The binder covers a face of the target built from several strands and their neighboring loops, with helical residues at the edge. The target is a DUF1905 domain-containing protein from Actinomycetes, possibly just one domain of it.

Here is the target sequence: MRFSAELESSGKNTAGFEVPESIVEELGGGKHSKIEAKVNGYVFRTSIASMGGRYLFGMSADRRKESGVVVGQVYDVEIALDTAPREVDVPEDFAEALDNDPAAKAFWETLSYSNRSWHTLQVAGAKKPDTRAARIGKSVAMLREGRAR

And here is our starting minibinder, the first baseline: SLVSFEAALEFFQNWVEGGGSEMDEDGWHTELMREIYHSFSPEERQRIREEFEGESEELEDLFEEWDQQ

Every complex we discuss is a prediction, and every effect on binding is judged by computation, without measurement.

## Positions 21, 25 and 32

We begin with S21→A, E25→D and L32→R in the binder. Loop residue S21 grazes target R149, E25 forms a salt bridge with target R86, and L32, in helix 2, rests against target S10 and T14.

Together they are predicted to be neutral, so the baseline stays. A21 brushes target Y113 and S114, D25 keeps the bridge, and R32 keeps leucine's partners while hydrogen-bonding to the target S10 backbone. Preserving the main contacts probably explains the tie.

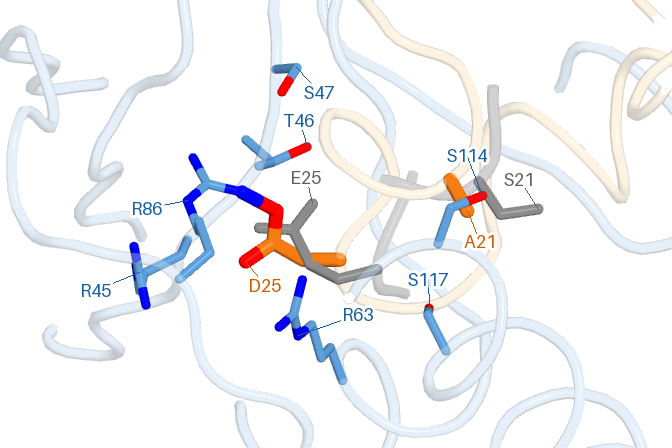
E25→D and S21→A near target R45, R86 and S114, with old side chains gray, new ones orange and target residues blue. Only one of the repeated predictions is pictured each time, with dashes for its possible hydrogen bonds; the text goes by what most predictions agree on, which may be fewer bonds.

## Position 17

Binder E17, in helix 1, hydrogen-bonds to target H32. What happens with the charge reversal E17→K?

The predicted effect is neutral, and we keep the baseline. Lysine scarcely reaches the histidine, suggesting that the original bond contributes little.

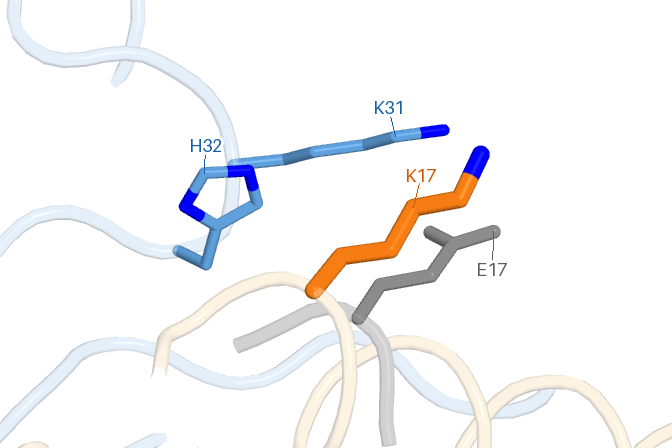
E17→K beside target K31 and H32.

## Position 22

E22→N removes a charge from the binder loop, where glutamate only skims target K34 and S114.

This is predicted to be neutral and is not kept. N22 hydrogen-bonds to target K34 through its backbone, so neither side chain seems to do much.

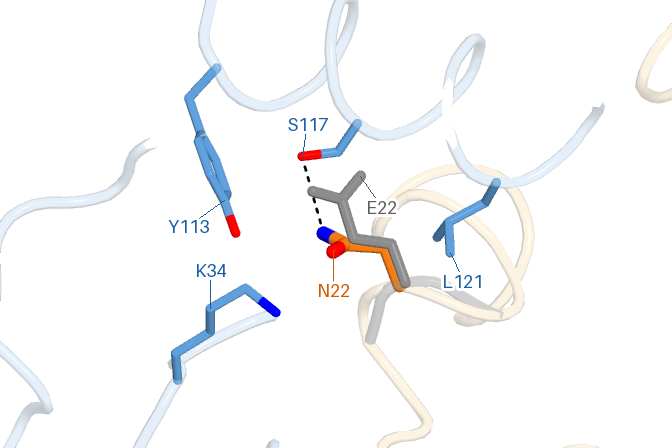
E22→N with target K34 and Y113, the old binder overlaid on the new pose.

## Position 32

Now take L32→F, at the binder leucine lying against target S10 and T14.

The mutation is predicted to be beneficial and enters the baseline. Phenylalanine retains both partners and adds target G11 and M51. Its broad ring plausibly fills the space between the target loop and the methionine.

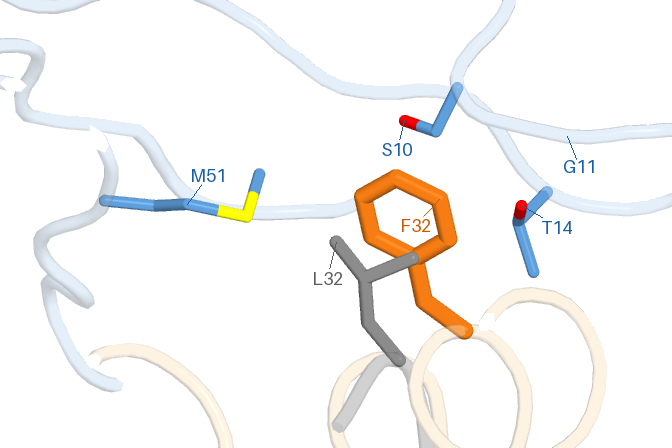
L32→F among target S10, G11, T14 and M51.

## Positions 17, 26 and 35

This mutant combines E17→R, D26→Y and E35→D. Binder E17 contacts target H32, while loop residue D26 hydrogen-bonds to target S60 and forms a salt bridge with R63. E35, in helix 2, grips the target loop from G11 to T14.

The combination is predicted to be strongly deleterious, and we discard it. The pose shifts, R17 finds no stable partner, and Y26 lies against target R45 and T46 instead. D35 keeps the loop hydrogen bonds. We might suspect the lost salt bridge, but cannot separate the mutations here.

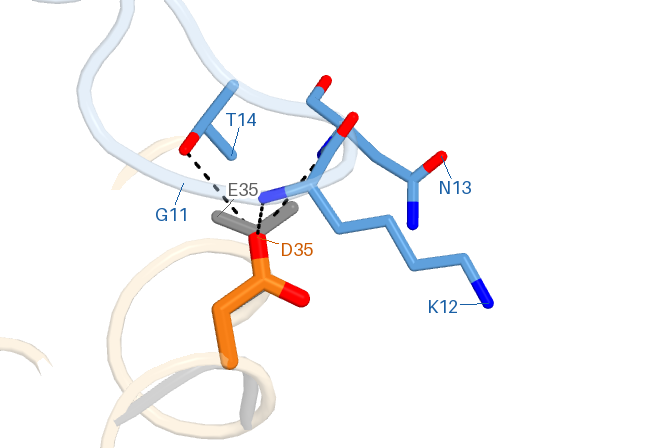
E35→D at target G11, K12, N13 and T14, the old binder overlaid on the new pose.

## Position 35

Consider E35→Y alone. The binder glutamate hydrogen-bonds to target T14 and the backbone of K12 and N13.

Tyrosine is predicted to be deleterious, so glutamate stays. The ring leans on target G11 and K12, but the hydrogen bonds disappear. A carboxylate can accept bonds from several backbone amides at once, which likely suits this loop better.

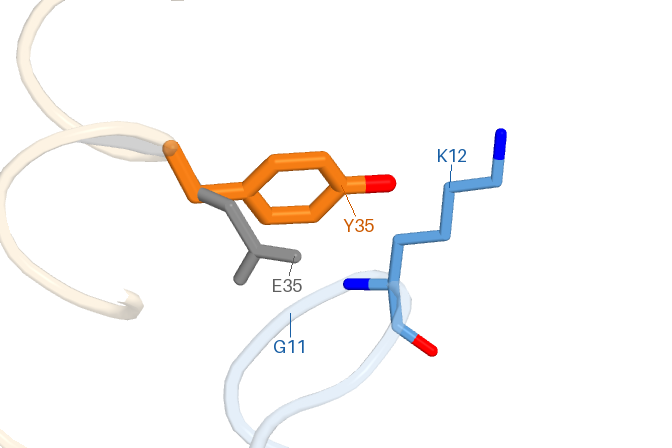
E35→Y by target G11 and K12, the old binder overlaid on the new pose.

## Position 10

Back in helix 1, E10→L replaces a glutamate that touches target S50 and M51 and hydrogen-bonds to the G52 backbone.

We get a neutral prediction and leave the baseline alone. Leucine touches only target G52, while binder N14 gains a hydrogen bond to target S50, perhaps compensating.

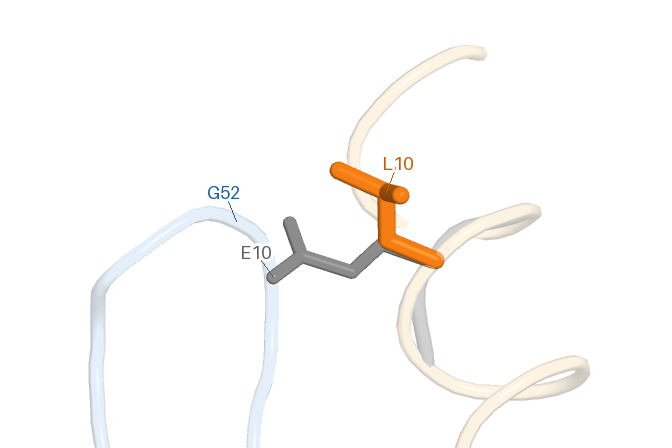
E10→L next to target G52, the old binder overlaid on the new pose.

## Positions 22, 23 and 25

Next come E22→A, M23→F and E25→P, all in the binder loop. In this baseline, E22 touches target Y113, the M23 backbone hydrogen-bonds to target S47, and E25 forms salt bridges with target R45 and R86.

The set is predicted to be beneficial, and all three carry forward. A22 stays against target Y113 and adds a backbone bond to R86. F23 keeps its backbone bond and nestles against target H32, K34 and S47. P25 gives up the salt bridges but still rests on target R86. Proline may stiffen the loop usefully, though this mutant cannot apportion credit.

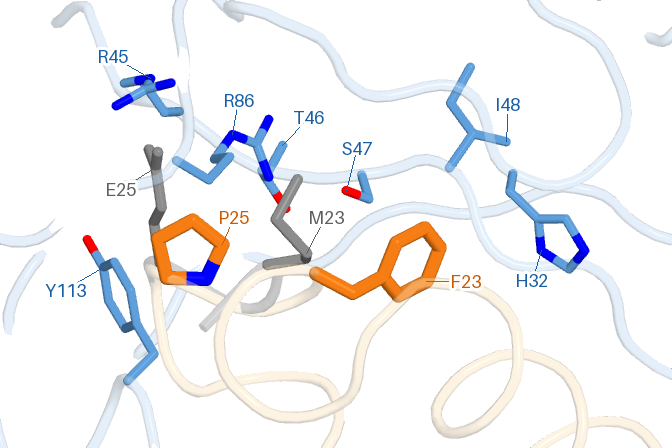
M23→F and E25→P near target H32, S47 and R86, the old binder overlaid on the new pose.

## A larger ring at 23

F23→W enlarges the binder ring that meets target H32, K34 and S47.

The change is predicted to be neutral, and phenylalanine remains. Tryptophan extends to target I48 and A49 and adds hydrogen bonds, while binder E17 loses target H32. More contacts need not mean better predicted binding.

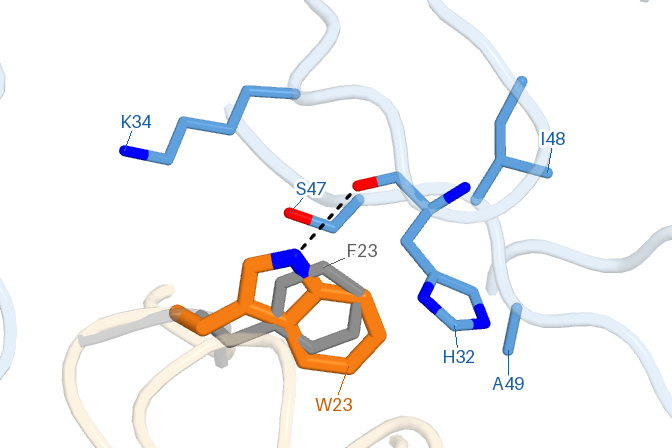
F23→W with target H32, K34, S47, I48 and A49, the old binder overlaid on the new pose.

## A flexible chain at 23

F23→M swaps that same ring, lying over target H32, K34 and S47, for the original methionine.

This too is predicted to be neutral, leaving the baseline unchanged. Methionine loses target K34 but keeps H32 and the backbone bond to S47. So the earlier loop gain probably owes more to A22, P25 or both.

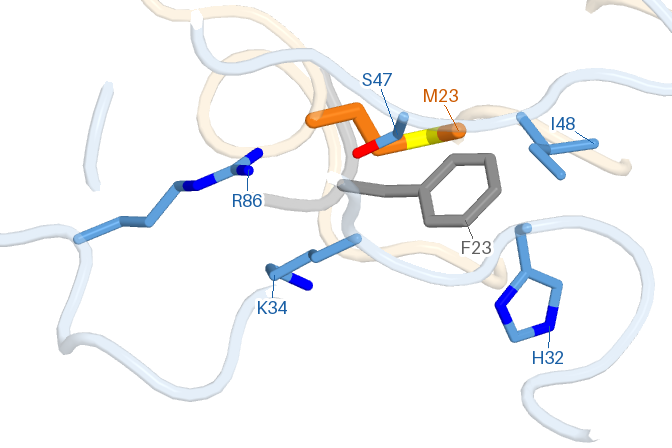
F23→M near target H32, K34, S47 and R86.

## Positions 10, 26 and 35

Here we have E10→W, D26→Y and E35→Q. These binder acids engage, respectively, target S50 through G52, target S60 and R63, and the target loop around N13.

The mutant is predicted to be severely deleterious and is dropped. No reliable binding arrangement emerges, so we have no new contacts to interpret and cannot blame any single mutation.

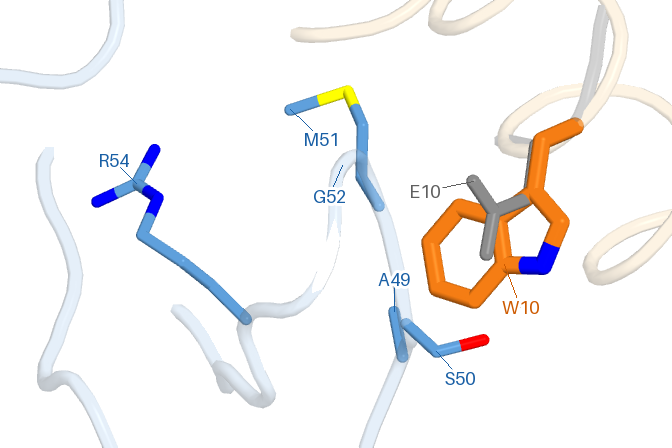
E10→W near target S50, M51 and G52, the mutant overlaid on the baseline's pose.

## Position 26

D26→N preserves the size of the binder aspartate, which engages target S60 and R63, but removes its charge.

That alone is predicted to be strongly deleterious, and aspartate stays. Asparagine still hydrogen-bonds to target S60 and adds T46, but loses R63. The salt bridge therefore looks crucial, consistent with both mutants carrying tyrosine here.

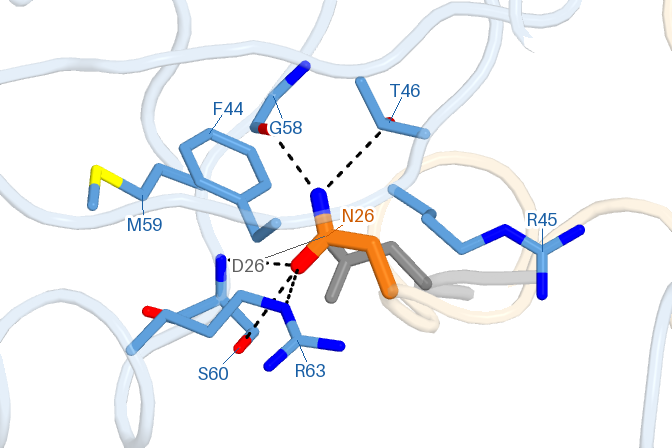
D26→N among target T46, S60 and R63.

## Position 21

S21→N alters a binder serine that now touches target S114 and hydrogen-bonds to its backbone.

The prediction is neutral, so we retain serine. Asparagine also bonds to target S114 and touches S117, apparently trading one modest polar contact for another.

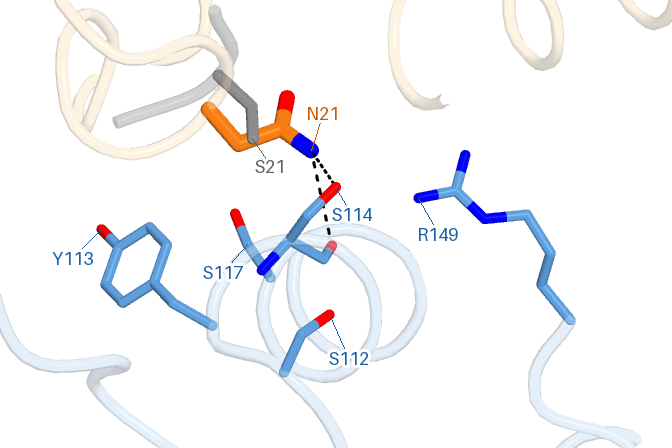
S21→N beside target S114 and S117.

## Positions 17, 23 and 32

Now we combine E17→Q, F23→Q and F32→S. Binder E17 and F23 both meet target H32, with F23 also covering K34 and S47. Binder F32 spans target S10, G11, T14 and M51.

A large deleterious effect is predicted, and the baseline stands. The binder shifts: Q17 hardly touches target H32, Q23 hydrogen-bonds to target K34 and S47, and S32 reaches only target T14. Lost nonpolar packing is a plausible cause, though the individual contributions remain unknown.

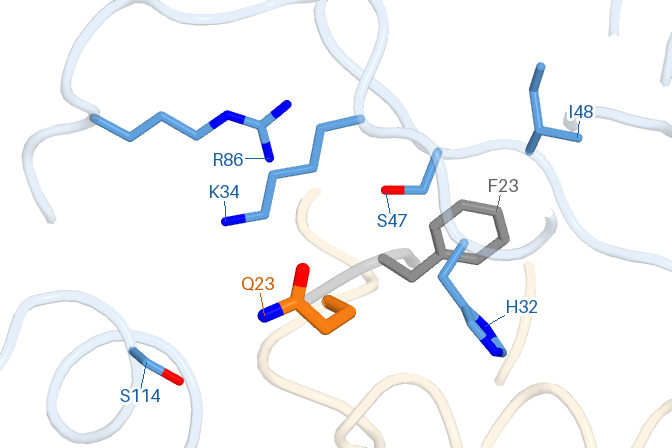
F23→Q near target H32, K34 and S47.

## Position 7

A7→D puts a charge in helix 1, where the binder alanine touches target M51.

It is predicted to be beneficial and joins the baseline. Aspartate still just touches the methionine, which does not explain the gain. Elsewhere, binder N14, P25 and D26 pick up target H32, T46 and F44, respectively, so the effect may be indirect.

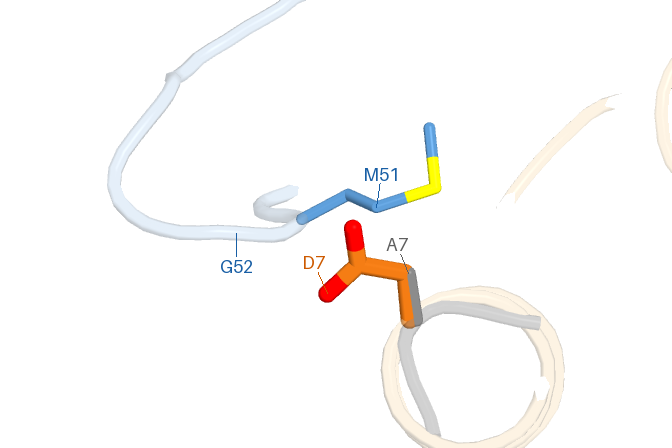
A7→D beside target M51 and G52.

## Position 31

E31→A shortens a helix 2 side chain that rests on target T14.

This is predicted to be neutral, and we keep glutamate. Alanine only grazes the threonine, suggesting that this contact is dispensable.

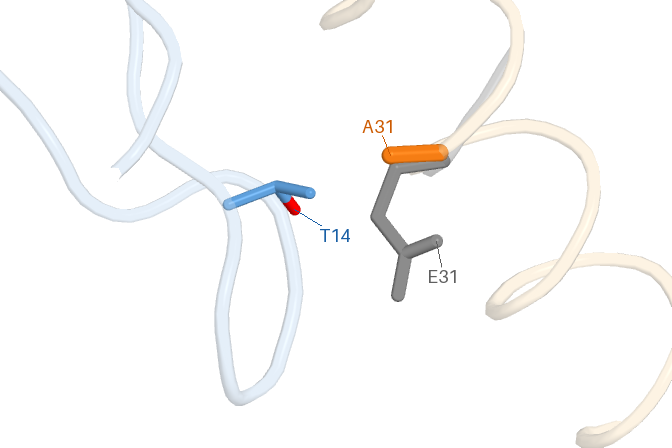
E31→A beside target T14.

## What this target wants

The best design carries A7→D, E22→A, M23→F, E25→P and L32→F. It has a confidently modelled interface and is predicted to bind far better than the start.

Its sequence is: SLVSFEDALEFFQNWVEGGGSAFDPDGWHTEFMREIYHSFSPEERQRIREEFEGESEELEDLFEEWDQQ

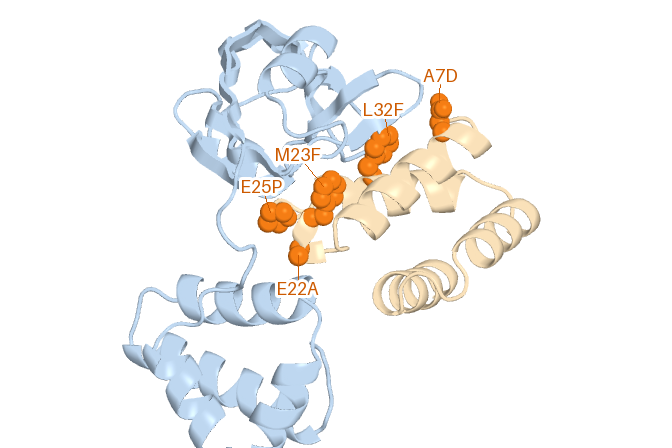
The final complex, with the target pale blue, the binder pale orange and side chains that differ from the start as orange spheres.

The predictions favor aspartate at binder position 26, facing target S60 and R63, and glutamate at 35, accepting hydrogen bonds from the target loop around N13. They favor phenylalanine at 32, between that loop and target M51. Binder W28 lies across target L56, F57 and G58 and looks central, although it is never mutated.

In the binder loop, they favor A22 and P25 taken together, with a large hydrophobic residue at 23, whether methionine, phenylalanine or tryptophan. Aspartate is preferred to alanine at 7, for unclear reasons. Positions 10, 17, 21 and 31 tolerate the single mutations tried.

Above all, the predictions argue against removing the charge at 26. They also discourage tyrosine at 35 and, less conclusively, making both 23 and 32 polar.